User: The target is elongation factor 1-beta from Archaea.

Target sequence: MELNVVTTLRIMPTDPGIDLESIKEDLEEIVKQFGKIHKTEVKPVAFGLNSLEVVILLNDSKGGMEEIESRVRGLNGVGSVEVIDISRL

Starting nanobody, numbered sequentially: QVQLVESGGGLVQAGASLRLSCAASGSIDSSDILLMGWYRQAPGKQRELVAAIIPVDDSTNYADSVKGRFTISRDRAKNMVYLQMNSLKPEDTAVYYCNFIRLVGTRVGESWGQGTQVTVSS

A model of the two together, with the target as the first chain:
Amino acid sequence: MELNVVTTLRIMPTDPGIDLESIKEDLEEIVKQFGKIHKTEVKPVAFGLNSLEVVILLNDSKGGMEEIESRVRGLNGVGSVEVIDISRL
Amino acid sequence: QVQLVESGGGLVQAGASLRLSCAASGSIDSSDILLMGWYRQAPGKQRELVAAIIPVDDSTNYADSVKGRFTISRDRAKNMVYLQMNSLKPEDTAVYYCNFIRLVGTRVGESWGQGTQVTVSS
């Protein structure tokens, strides 16, 4: 697989009680269709609220950035998805 | 700041082998390395990709002109990358550069070495 694009997503849950591990598992299933997850990190945003930051490697000939965003936005517990960086490798 | 240092270049006859090494100076988090690569630049030509390796799955990519002759590899523990160059030809003569693409916070950055000369005589 020729991975030639790297992107970083910031995923915010709808509320502090949301299980980020469940979101991460769902995200892994979505991303494997288009590329690979390089790393994930839980970042505090405010008291009790954390975000999930994800670095994803993609093959641009397979597309997938818009599809990943759309599917992740539809996951249970996800409030918002922000692309904070896109770069070509 | 991370500096890359290449070694292993030299003057050899056609058909010979060389192994290039690239080491990072300074502290580098191996989990931030997205790509390790080798580029080369011959006199009067543009720099071209020779080989790359993606640490997440160790997948590799090679220029057509070197497929079957060159092999890229890495040492996971030391953040080192290597280029085994077999069956060298005069057309492989160039300065060879090491390149790492890394995460820097949430952004992507590049580090380059100073280059090592490889000269292949007929």
């Amino acid at each position: 697989m020729e991975l030639n694009v790297v992107t970083t997503l910031r995923i915010m849950p709808t509320d502090p009680g949301i299980d980020l591990e469940s979101i991460k598992e769902d995200l892994e299933e979505i991303v494997k269709q288009f590329g690979k997850i390089h790393k994930t990190e839980v970042k505090p945003v405010a008291f009790g609220l954390n975000s999930l930051e994800v670095v994803i490697l993609l093959n641009d000939s397979k597309g997938g950035m818009e599809e990943i965003e759309s599917r992740v936005r539809g996951l249970n517990g996800v409030g918002s998805v922000e692309v904070i960086d896109i770069s070509r490798l | 700041q991370v500096q890359l240092v290449e070694s292993g270049g030299g003057l050899v006859q056609a058909g010979a082998s060389l192994r290039l090494s690239c080491a990072a100076s300074g502290s580098i988090d191996s989990s931030d390395i997205l790509l390790m690569g080798w580029y080369r630049q011959a006199p009067g030509k543009q720099r071209e990709l020779v080989a790359a390796i993606i640490p997440v799955d160790d997948s590799t990519n090679y220029a057509d002109s070197v497929k079957g002759r060159f092999t890229i590899s890495r040492d996971r523990a030391k953040n080192m990358v290597y280029l085994q160059m077999n069956s060298l030809k005069p057309e492989d003569t160039a300065v060879y550069y090491c390149n790492f693409i890394r995460l820097v916070g949430t952004r992507v950055g590049e580090s380059w070495g100073q280059g090592t000369q490889v000269t292949v005589s007929s």

Advisor: All structures and binding outcomes here are computed predictions, not assay results.

User: The first trial puts aspartate in place of the binder's Leu34 (CDR1) and isoleucine in place of Val56 (CDR2). Leu34 rests against the target's Val6, His38 and Leu89, and Val56 against its Lys36 and Leu57.

Advisor: Computed binding goes down, and no reliable pose emerges. Burying a charge on that largely greasy patch is probably costly, though neither swap is tested alone.

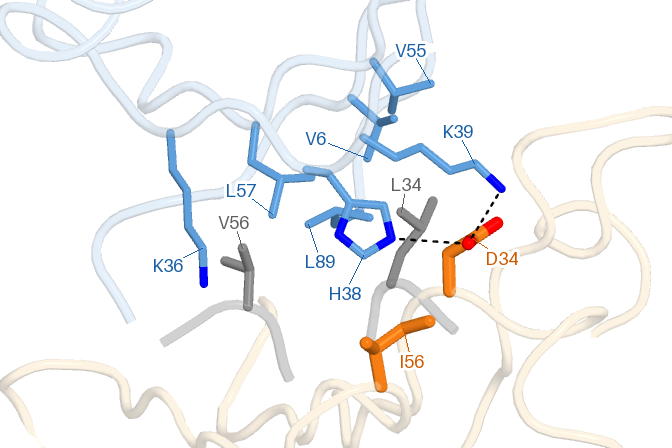
Aspartate 34 and isoleucine 56 near target Val6, His38 and Leu57, with old side chains gray, new ones orange and target residues blue. Throughout, dashed lines are the polar contacts of just the one model drawn; only those that persist from model to model count as bonds in the text.

User: What about alanine in place of Val108 and aspartate in place of Glu110, both in CDR3? Val108 touches the target's Ser87; Glu110 has no lasting partner.

Advisor: Computed binding drops, with the pose uncertain. Alanine may be too small to cover that strand.

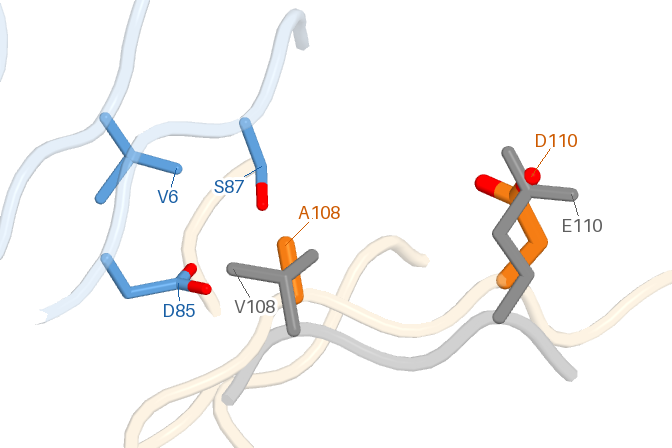
Alanine 108 and aspartate 110 with target Val6, Asp85 and Ser87.

User: Suppose isoleucine goes in place of Leu34 and glycine in place of Val56, changing the same two packing contacts as before?

Advisor: Again computed binding goes down, without a dependable pose. Glycine removes a side chain and may loosen CDR2, while isoleucine's branching may fit poorly.

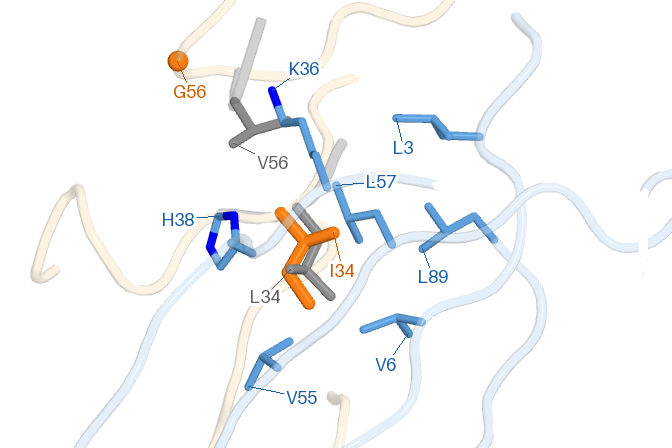
Isoleucine 34 and glycine 56 with target Val6, Lys36 and Leu57.

User: Next comes threonine in place of Ile54, which grazes the target's Leu3, Leu57 and Leu89, with isoleucine in place of Val56, beside its Lys36 and Leu57.

Advisor: Computed binding goes up sharply, making this the reference. Both new residues touch the target only lightly. CDR3 loses some packing, but Gly105 gains a backbone hydrogen bond to the target's Lys39, and Thr106 trades the target's Ile84 for its Glu41 and Glu53. The benefit may therefore be indirect.

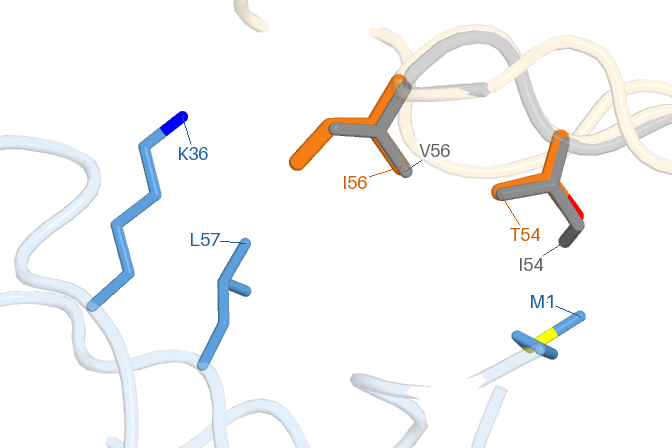
Threonine 54 and isoleucine 56 near target Met1, Lys36 and Leu57, with the old binder laid onto the new pose.

User: Now take proline in place of Ser31, tyrosine in place of Leu34 and isoleucine in place of Val108. Ser31 makes a backbone hydrogen bond to the target's His38, Leu34 covers its Val6 patch, and Val108 meets its Val6, Asp85 and Ser87.

Advisor: Computed binding falls steeply, and no pose is trustworthy. Proline could distort CDR1, or the larger side chains could crowd the interface.

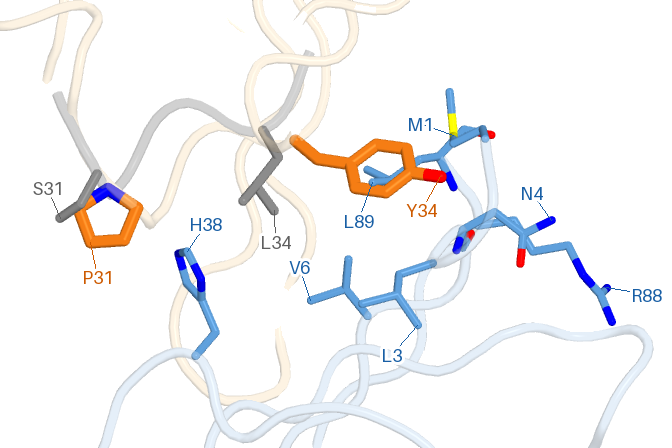
Tyrosine 34 and proline 31, laid onto the earlier pose, near target Val6, His38 and Leu89.

User: And tyrosine in place of both Asp32 and Leu103? Asp32 forms a salt bridge with the target's Lys39, and Leu103 lies against its Val55.

Advisor: There is a large drop in computed binding and no clear pose. Tyrosine cannot keep the charge pair, and two rings may be too bulky here.

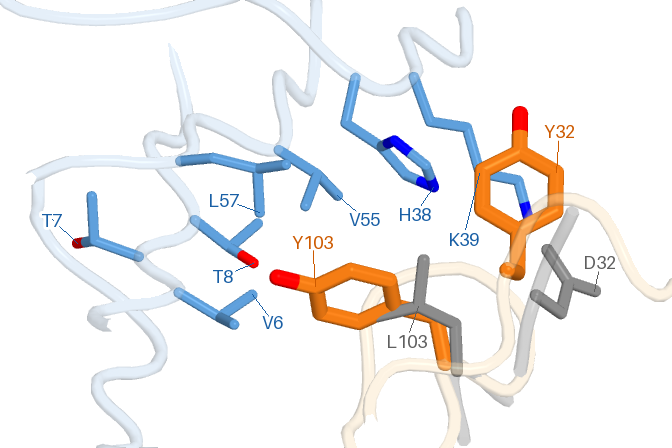
Tyrosines 32 and 103, laid onto the earlier pose, near target Lys39 and Val55.

User: How about phenylalanine in place of Leu35, which just brushes the target's Met1, and glutamine in place of the unpartnered Glu110?

Advisor: Computed binding holds about level, so the reference stays. In a shifted pose, Phe35 spreads over the target's Leu3 through Val6, Leu57 and Leu89, and Gln110 hydrogen-bonds to its Ser87. Losses, including the binder's Asp32 salt bridge, may cancel those gains.

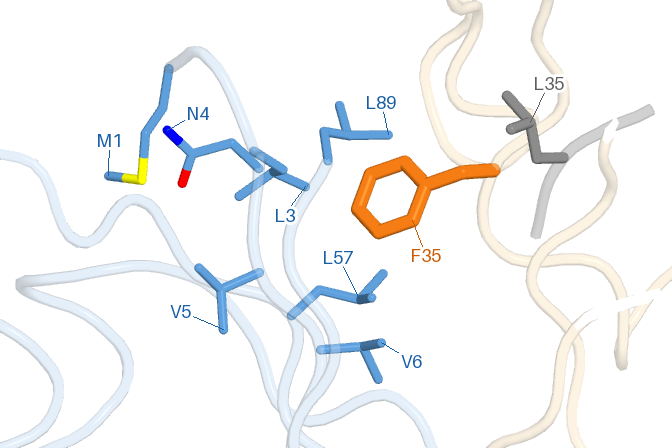
Phenylalanine 35 with target Leu3, Val6, Leu57 and Leu89.

User: Consider asparagine in place of Ser31, valine in place of Leu103 and leucine in place of Gly105. The old residues contact the target's His38, Val55 and Lys39, respectively.

Advisor: Computed binding goes far down. All three contacts survive, although Leu34 leaves the target's His38 and Arg107 loses a hydrogen bond to its Ile84 backbone. Replacing glycine may strain CDR3.

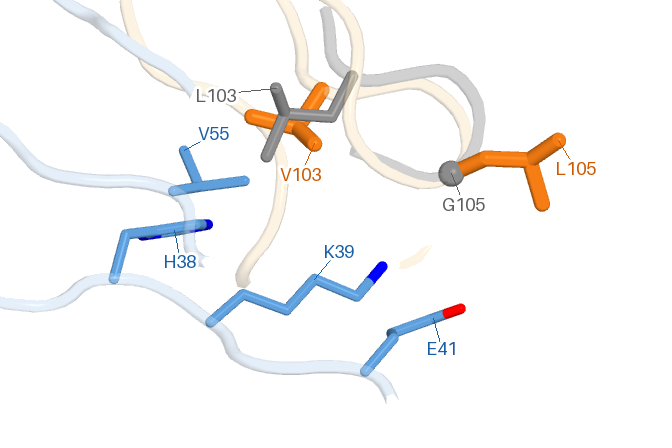
Valine 103 and leucine 105 with target Lys39, Glu41 and Val55.

User: What if those two CDR3 swaps come with proline in place of Ser31, the partner of the target's His38?

Advisor: Computed binding again lands far below the reference, now without a credible pose. Only position 31 differs from the previous trial, suggesting that proline unsettles the pose.

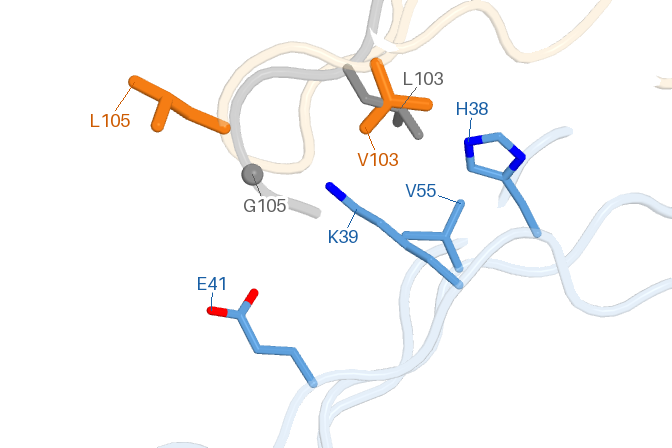
Valine 103 and leucine 105 near target His38, Lys39 and Val55.

User: Try isoleucine in place of Leu103, glutamate in place of Gly105 and leucine in place of Val108. These touch the target's Val55, its Lys39, and its Val6, Asp85 and Ser87, respectively.

Advisor: Down goes computed binding, by a lot. Glu105 adds a salt bridge to the target's Lys43, and Leu108 exchanges its Ser87 contact for the target's Leu89. Arg107 again loses its backbone partner, so loop shape may matter more than an added charge pair.

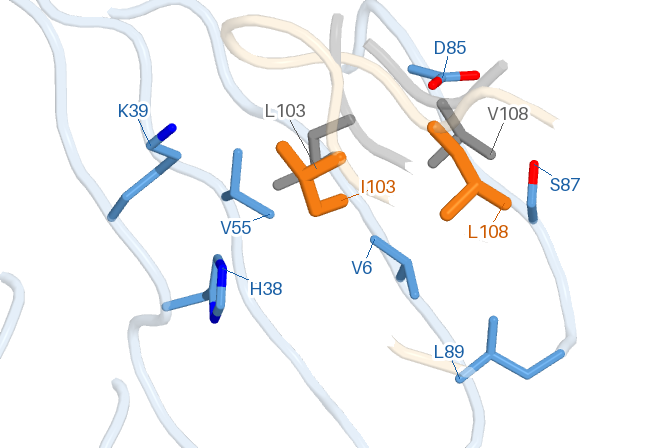
Leucine 108 and isoleucine 103 with target Val6, Val55 and Leu89.

User: What happens with alanine in place of Leu34, phenylalanine in place of Leu35 and proline in place of Val108? Leu34 covers the target's Val6, His38 and Leu89, Leu35 skims its Met1, and Val108 meets its Val6, Asp85 and Ser87.

Advisor: Computed binding goes up, and this becomes the reference. The pose shifts: Ala34 keeps only the target's Val6, Phe35 makes its broad contact again, and Pro108 sits on the target's Val6, Asp85 and Ser87. The binder's Asp57 gains a salt bridge to the target's Lys36. Alanine may make room for the ring while proline stiffens CDR3.

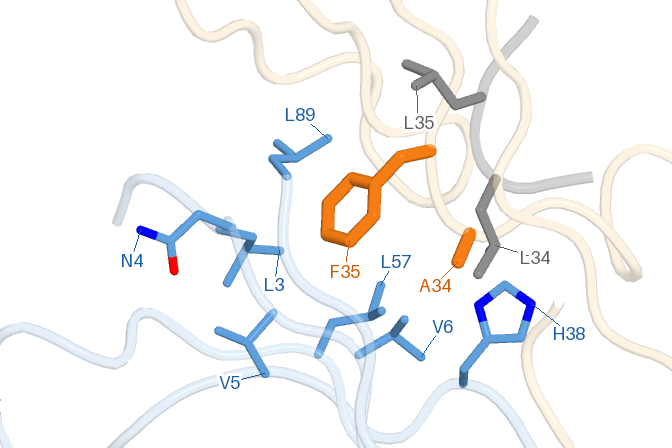
Phenylalanine 35 and alanine 34 with target Leu3, Val6 and Leu89.

User: Then leucine in place of Ala34 and alanine in place of Pro108, both of which currently touch the target's Val6?

Advisor: Computed binding declines. The pose moves, and Leu34 regains its old contacts, but Phe35 loses the target's Leu3, Asn4 and Val5. Ala108 keeps just a backbone hydrogen bond to the target's Asp85. Lost packing at either site could be responsible.

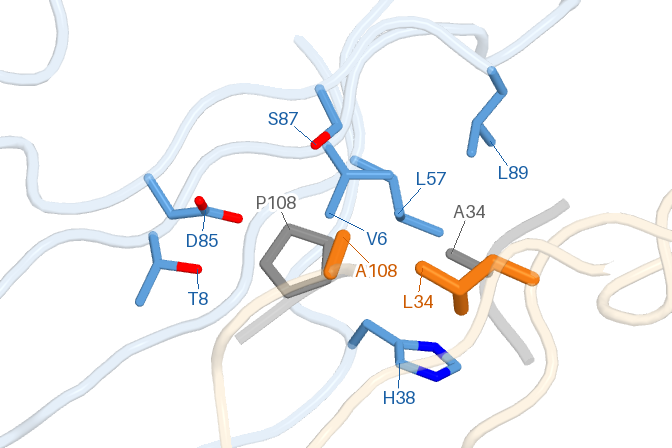
Alanine 108 and leucine 34 with target Val6, Asp85 and Leu89.

User: Here is lysine in place of Thr60, with threonine in place of both Arg107 and Pro108. Thr60 grazes the target's Glu2, Arg107 grips its Ile84 and Asp85, and Pro108 lies on its Val6, Asp85 and Ser87.

Advisor: Computed binding is essentially unchanged, and the reference stands. Lys60 remains peripheral. Thr107 lacks arginine's salt bridge, but Thr108 hydrogen-bonds to the target's Asp85 and Ser87, perhaps compensating.

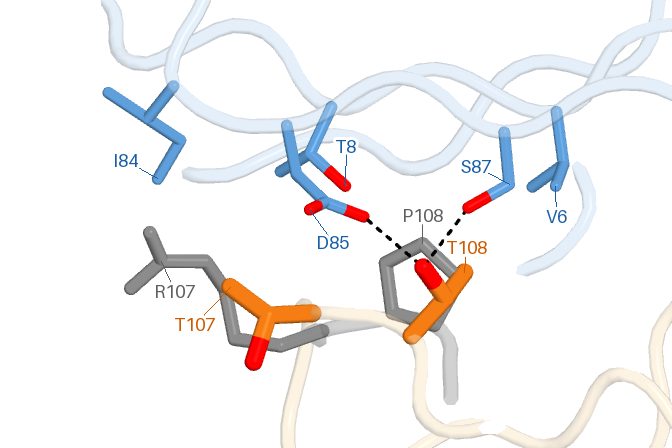
Threonines 107 and 108 with target Ile84, Asp85 and Ser87.

User: What about arginine in place of Ser31, by the target's His38, and glutamate in place of Phe35, on its hydrophobic patch?

Advisor: Computed binding plunges, leaving no convincing pose. A charge where the ring was buried is a likely cause, though arginine may contribute.

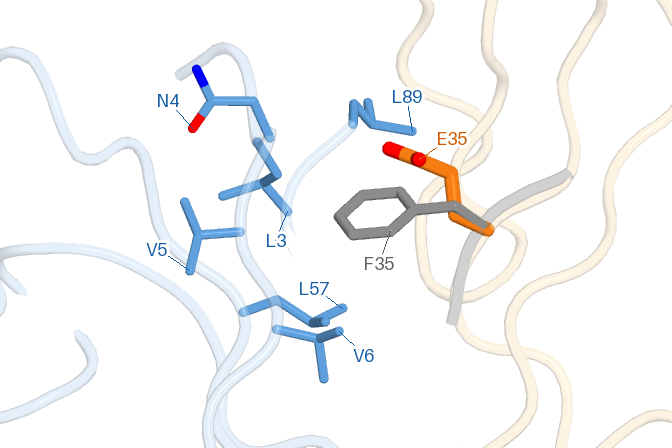
Glutamate 35, laid onto the earlier pose, near target Val6, Leu57 and Leu89.

User: And tyrosine in place of Arg102 with arginine in place of Gly109? Neither old residue touches the target consistently.

Advisor: Computed binding rises, giving a new reference. Arg109 forms a salt bridge with the target's Asp85, a plausible source of the gain. Tyr102 finds no steady partner but could act indirectly.

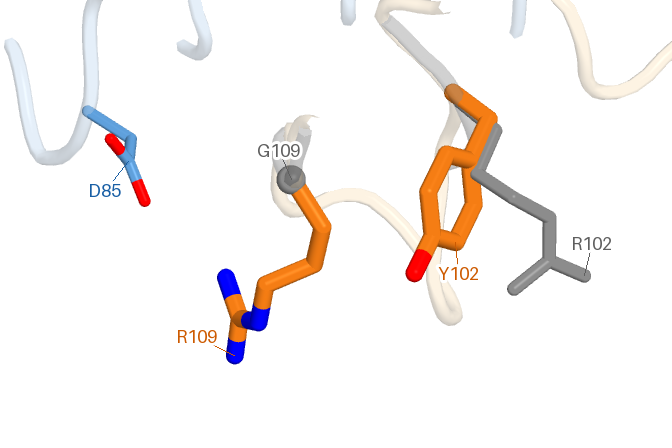
Arginine 109 and tyrosine 102 with target Asp85.

User: Suppose arginine goes in place of Ile33, leucine in place of Ala34 and alanine in place of Ser59. Ile33 brushes the target's His38, Ala34 touches its Val6, and Ser59 hydrogen-bonds to its Met1 backbone.

Advisor: Computed binding goes down heavily. Arg33 and Ala59 make no lasting contact. Leu34 adds the target's His38, but Phe35 again loses the target's Leu3, Asn4 and Val5. Leucine may hinder the ring here, although the two coexisted in an earlier pose.

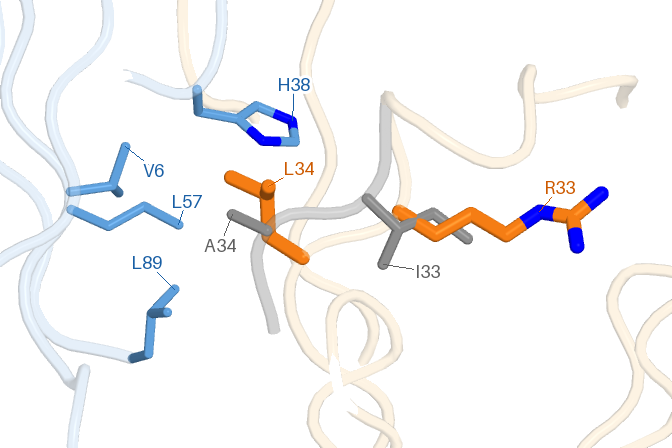
Leucine 34 and arginine 33 with target Val6, His38 and Leu57.

User: Which design is best overall, and what does this target want?

Advisor: The best carries Ala34, Phe35, Thr54, Ile56, Tyr102, Pro108 and Arg109, with computed binding far above the start and a confidently modelled interface.

Final sequence: QVQLVESGGGLVQAGASLRLSCAASGSIDSSDIAFMGWYRQAPGKQRELVAAITPIDDSTNYADSVKGRFTISRDRAKNMVYLQMNSLKPEDTAVYYCNFIYLVGTRPRESWGQGTQVTVSS

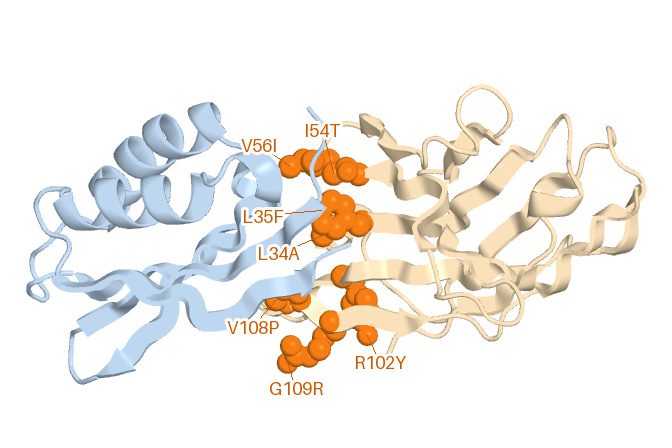
The final complex, target pale blue and binder pale orange, with changed side chains as orange spheres.

The predictions favor an aromatic ring at binder position 35, with a small neighbor at 34, over the target's Leu3, Val6, Leu57 and Leu89. Around that core they favor complementary charges: Asp32 and Asp57 facing the target's Lys39 and Lys36, and Arg107 and Arg109 facing its Asp85.

They also favor keeping the binder's Ser31, Leu103 and Gly105, with Thr106 reaching the target's Glu53, Thr54 and Ile56 together in CDR2, and proline or perhaps threonine at 108. They disfavor acids at 34 or 35, proline at 31, replacing Gly105, and alanine or bulkier aliphatic residues at 108. Because the swaps come in groups, each single-position preference remains an inference.